# Minibinder mutations against a Pasteurellaceae redoxin family protein

The target is a redoxin family protein from Pasteurellaceae.

Target sequence: MMKKIISLLIMMLSLNSYAQENSHLGHIPLKDLNQNQITLDKYQGKKIYIKAWASWCSICLAGLAEIEEISQKANNDIEIITIVSPGHKGEKTTNQFIEWYKGIESDYPNITVLLDEQGDFIKL

Starting binder sequence: QDLVIEREITPVKKDDKTYYDVKQTIYDKDTGKILAQATFLVKSKDGMYSHDLLLDENNRLLIYERFIYDGDELVGVITAYLQ

All structures and binding changes described here are computed predictions, not experimental observations.

1. H51D, in binder strand 4, is predicted to boost binding. The histidine lies against target F121 and I122 and hydrogen bonds to the F121 backbone. Aspartate gives these up and keeps only the backbone pairing with target A52. The binder shifts, and its Y49 gains a hydrogen bond to target K89, so the smaller side chain may allow a better overall fit. This variant becomes the parent.

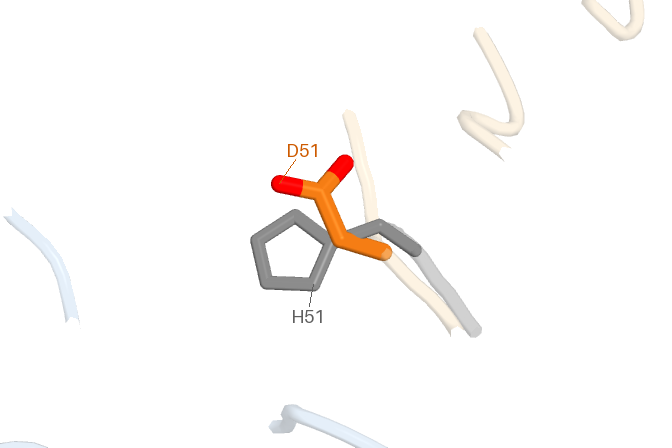
H51D, with the old side chain gray and the new one orange; target residues, blue in close-ups, are too distant to appear here. The close-ups each come from a single predicted structure, whose polar contacts are dashed; the text counts only contacts that most of the models share.

2. L61I leaves predicted affinity about the same. Either side chain at this loop position touches target L25, so the branching seems to matter little, although the pose shifts. The parent keeps leucine.

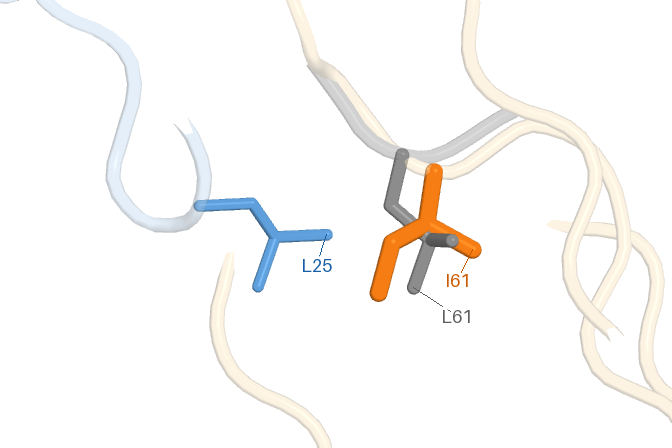
L61I beside target L25.

3. L62Y with D72R is strongly disfavored by the calculation. In the parent, L62 in strand 5 has no consistent target contact, while loop residue D72 hydrogen bonds to target S58. The variant cannot be placed reliably and is dropped. Either the added bulk or the charge reversal could be responsible.

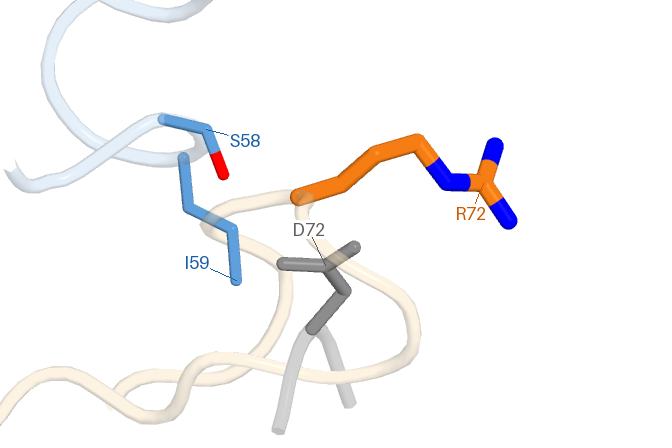
D72R near target S58 and I59, overlaid on the parent's pose.

4. With N59R and R60Y, predicted affinity decreases sharply. The parent's loop residue N59 rests on target G26 and L40 and hydrogen bonds to D41 and the L40 backbone, whereas binder R60 only grazes target S23. No dependable complex emerges to show which mutation does the harm, and neither is kept.

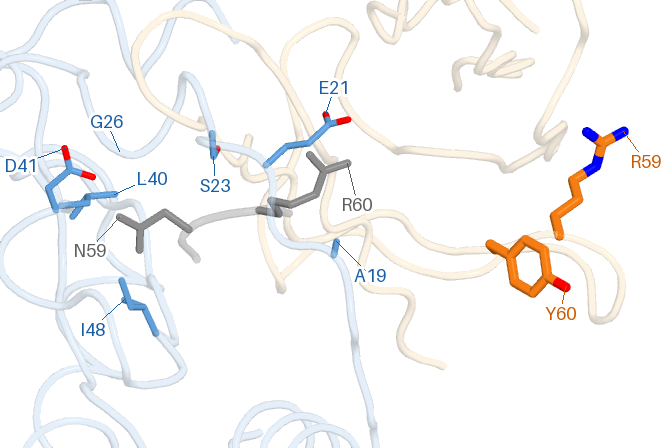
N59R and R60Y on the parent's pose, near target S23, G26, L40 and D41.

5. Y49L and D52E, both in strand 4, are together predicted to diminish binding greatly. In the parent, binder Y49 hydrogen bonds to target K89, and binder D52 makes a salt bridge to target K51 and a hydrogen bond to target Y49. The variant has no reliable pose. Glutamate keeps the charge but may reach too far, though losing the tyrosine could matter as much. The parent stands.

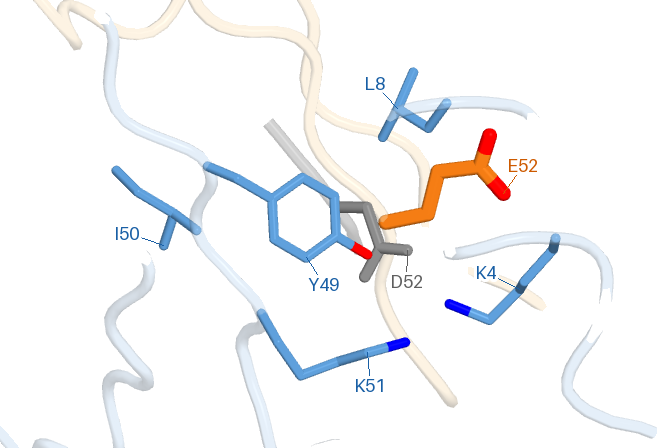
D52E on the parent's pose, near target Y49, I50 and K51.

6. L53Y, in strand 4, increases predicted affinity. Tyrosine preserves leucine's backbone pairing with target I50 and its packing against I50 and F121. It also reaches target L124 and hydrogen bonds to the F121 backbone. A ring tipped with a hydroxyl plausibly suits this hydrophobic patch because a backbone partner lies at its edge. The variant is the new parent.

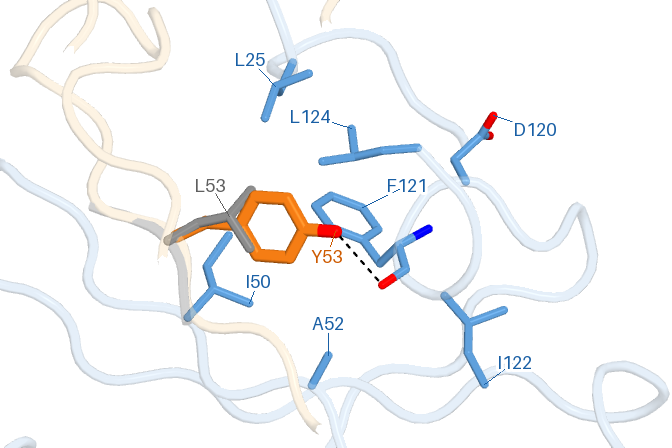
L53Y among target I50, F121 and L124.

7. The calculation strongly disfavors I5L combined with Y53I. Isoleucine at 53 still meets target I50 and F121, but loses L124 and the hydrogen bond to the F121 backbone. In strand 1, leucine at 5 only brushes target L124, where isoleucine packs against it. The binder also shifts. Both mutations may loosen its hold on the target's C-terminal end, and neither carries forward.

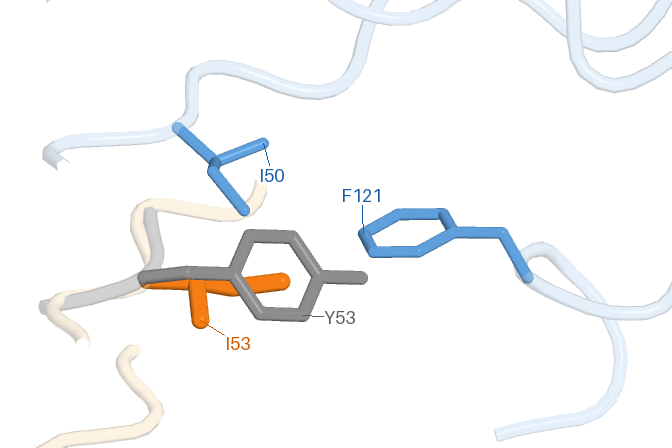
Y53I beside target I50 and F121, with the parent overlaid on the new pose.

8. R60N makes little difference to predicted affinity. Arginine in this loop lies against target N22 and H24, while asparagine only skims S23, which suggests that the arginine's contacts contribute little. The parent is unchanged.

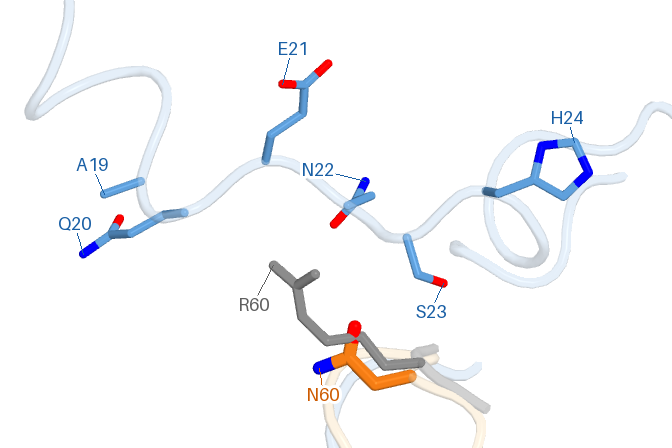
R60N near target N22, S23 and H24.

9. D52W is predicted to diminish binding severely. Tryptophan touches target K51 and I67, but forfeits aspartate's salt bridge to K51 and hydrogen bond to target Y49. Next door, binder Y53 loses its bond to the target F121 backbone. Bulky packing appears to be a poor substitute for these polar interactions, and D52 stays.

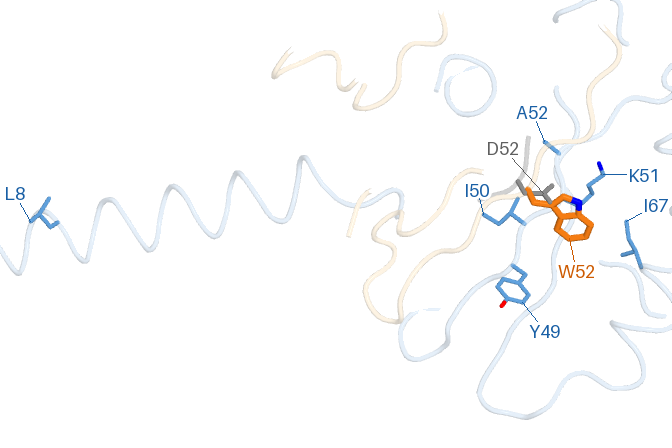
D52W with target Y49, K51 and I67.

10. Predicted affinity decreases with Y53L and Y81H. Leucine at 53 retains the backbone pairing with target I50 and contact with F121, but loses the packing against I50 and L124 and the bond to the F121 backbone. In strand 6, histidine at 81 loses a marginal contact with target M11, and the pose shifts. Reversing the mutation of variant 6 probably explains much of the decrease. The pair is discarded.

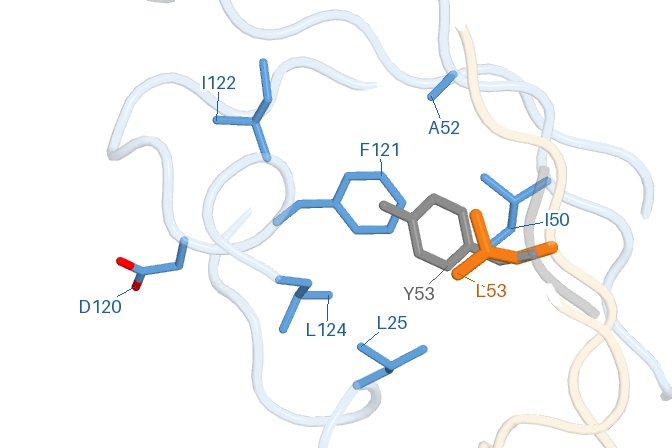
Y53L among target I50, F121 and L124.

11. L62I is neither favored nor disfavored by the calculation. Leucine in strand 5 just reaches target Y18 and N22, and isoleucine makes no lasting contact, so there seems little to lose. The parent retains L62.

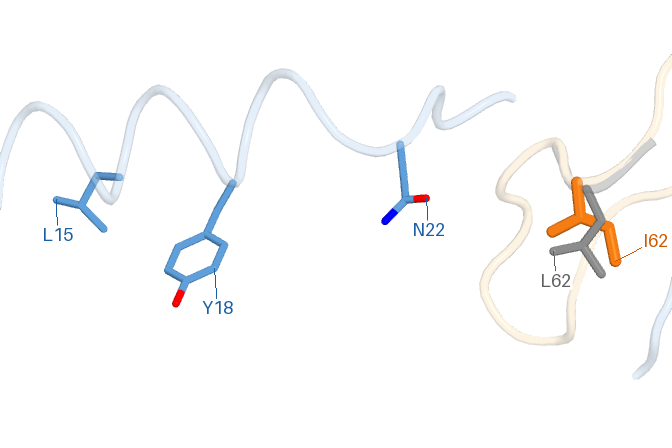
L62I near target L15, Y18 and N22.

12. D51Y causes a large decrease in predicted affinity. The parent's aspartate meets the target only through backbone pairing with A52, and the tyrosine variant finds no convincing pose. Since histidine also fares worse than aspartate, a ring here may crowd the paired strands. D51 is kept.

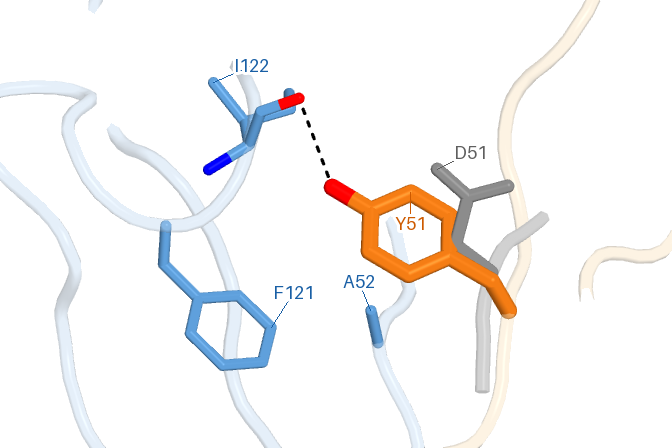
D51Y with target A52, F121 and I122.

13. E57P is heavily disfavored by the calculation. Proline keeps this loop position's contacts with target G45, K46 and K47, so local contacts do not explain the result. The binder shifts, however, and its Y53 loses the bond to the target F121 backbone. Proline's rigidity, or the loss of a negative charge near the lysines, may be the cause. The parent keeps E57.

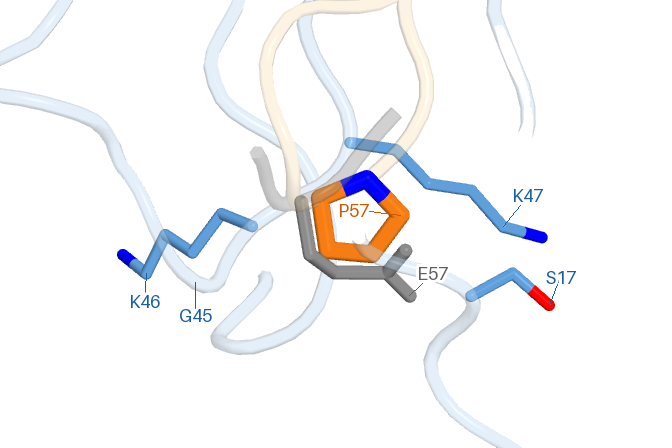
E57P beside target G45, K46 and K47.

14. With R60M, predicted affinity holds about steady. Methionine touches target E21, S23 and H24 in place of arginine's N22 and H24. Charged, polar and nonpolar side chains thus fare alike here, suggesting a tolerant position. The mutation is not adopted.

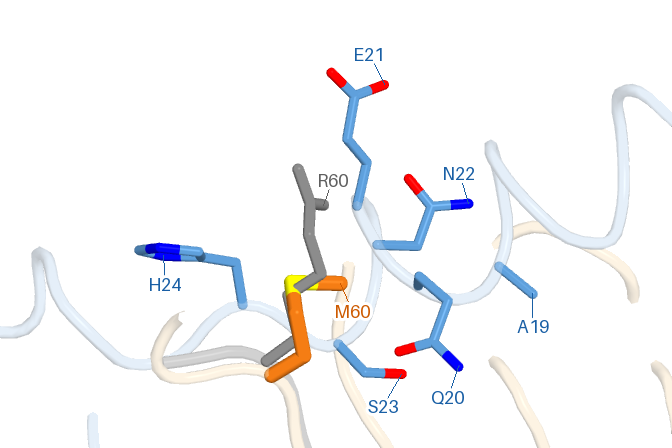
R60M near target E21, S23 and H24.

15. N59G has no appreciable effect on predicted binding. Asparagine pairs with the backbone of target L25, contacts G26 and L40, and hydrogen bonds to D41 and the L40 backbone. Glycine trades all this for a backbone hydrogen bond to target S23, so that network is apparently worth less than it looks. The parent remains as it is.

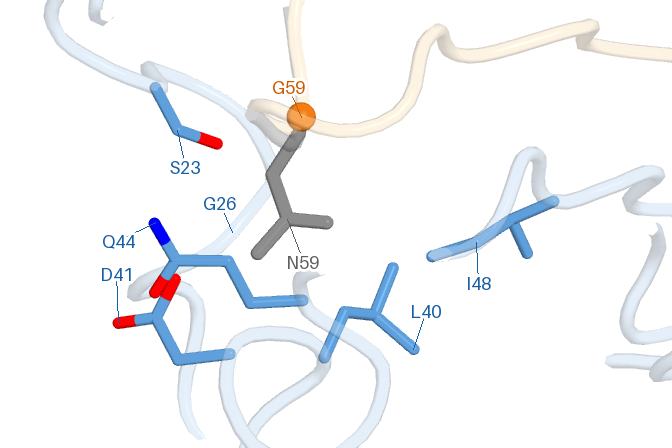
N59G with target S23, G26, L40 and D41.

16. D56E is predicted to diminish binding greatly. The parent's loop aspartate hardly meets target K46 and K47, yet the glutamate variant has no trustworthy pose. Interface contacts do not account for this; perhaps the shorter side chain supports the loop's own shape, as aspartate often does in turns. D56 stays.

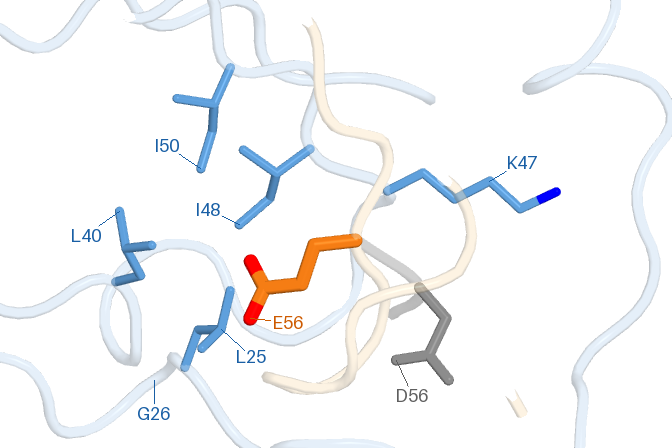
D56E on the parent's pose, near target L40, K47 and I48.

17. F67L, in strand 5, leaves predicted affinity essentially level. Both side chains lie against target K4, so the aromatic ring appears dispensable. The parent keeps F67.

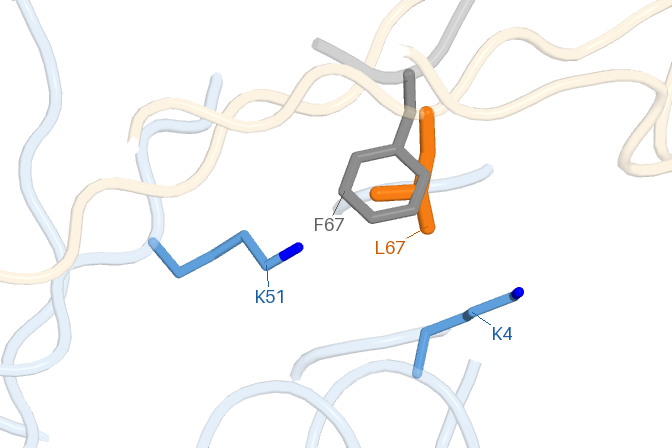
F67L beside target K4 and K51.

18. N59Y together with Y64F is favored by the calculation. Tyrosine at 59 gives up asparagine's hydrogen bonds and instead lies across target G26, L40, D41 and I48. In strand 5, phenylalanine at 64 touches target L124 just as tyrosine does. Nearby, binder L62 gains contact with target K47, while binder E57 loses its backbone bond to target G45. Broader packing at 59 is a plausible cause, but neither mutation is tested alone. Both are kept.

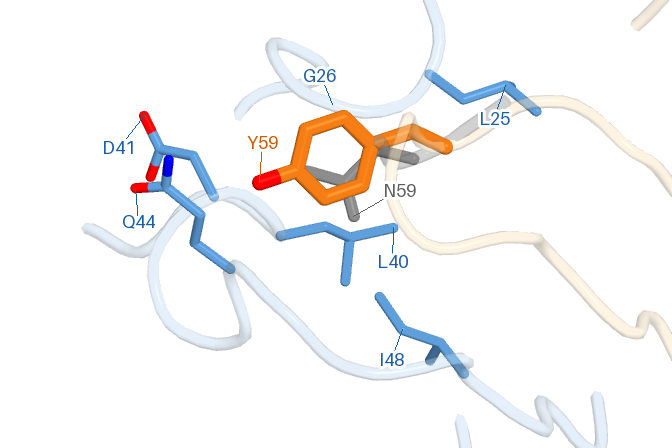
N59Y among target G26, L40, D41 and I48.

The best design is variant 18, which carries H51D, L53Y, N59Y and Y64F. Its predicted affinity is far higher than that of the starting binder, and its interface is modelled with confidence.

Final binder sequence: QDLVIEREITPVKKDDKTYYDVKQTIYDKDTGKILAQATFLVKSKDGMYSDDYLLDENYRLLIFERFIYDGDELVGVITAYLQ

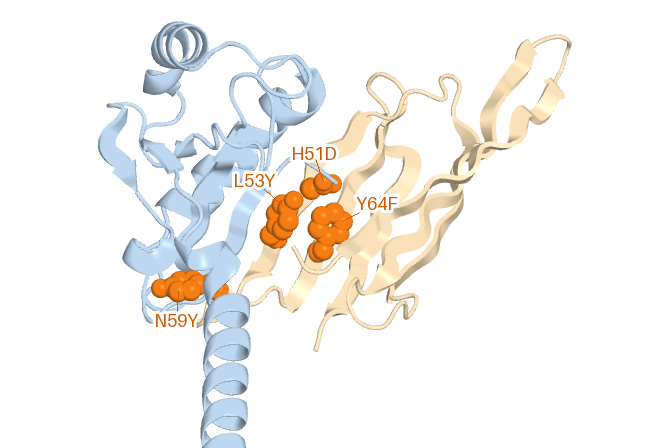
The final complex, with the target pale blue, the binder pale orange and the side chains changed by H51D, L53Y, N59Y and Y64F as orange spheres.

The predictions favor a binder whose strand 4 pairs with the target's strand, joining binder positions 51, 53 and 55 to target A52, I50 and I48 through the backbone. Position 51 does better with a small aspartate than with histidine or tyrosine. Position 52 favors aspartate, which engages target K51 and Y49. Position 53 favors tyrosine over leucine, apparently because it both covers target I50 and F121 and bonds to the F121 backbone.

Around this core, the favored design sets hydrophobic L55 against target L25, I48 and I50, hydrophobic I5 and F64 against target L124, and acidic E57 against target K47. Tyrosine at 59 is favored at least in combination with F64. Binder positions 60, 61, 62 and 67 tolerate the single mutations tried, without predicted gain.

The calculations argue against bulky aromatics at 51 or 52, proline at 57, and even the conservative change to glutamate at 56. They also strongly disfavor the pairs L62Y/D72R, N59R/R60Y, Y49L/D52E and I5L/Y53I, although the share of each mutation is unresolved.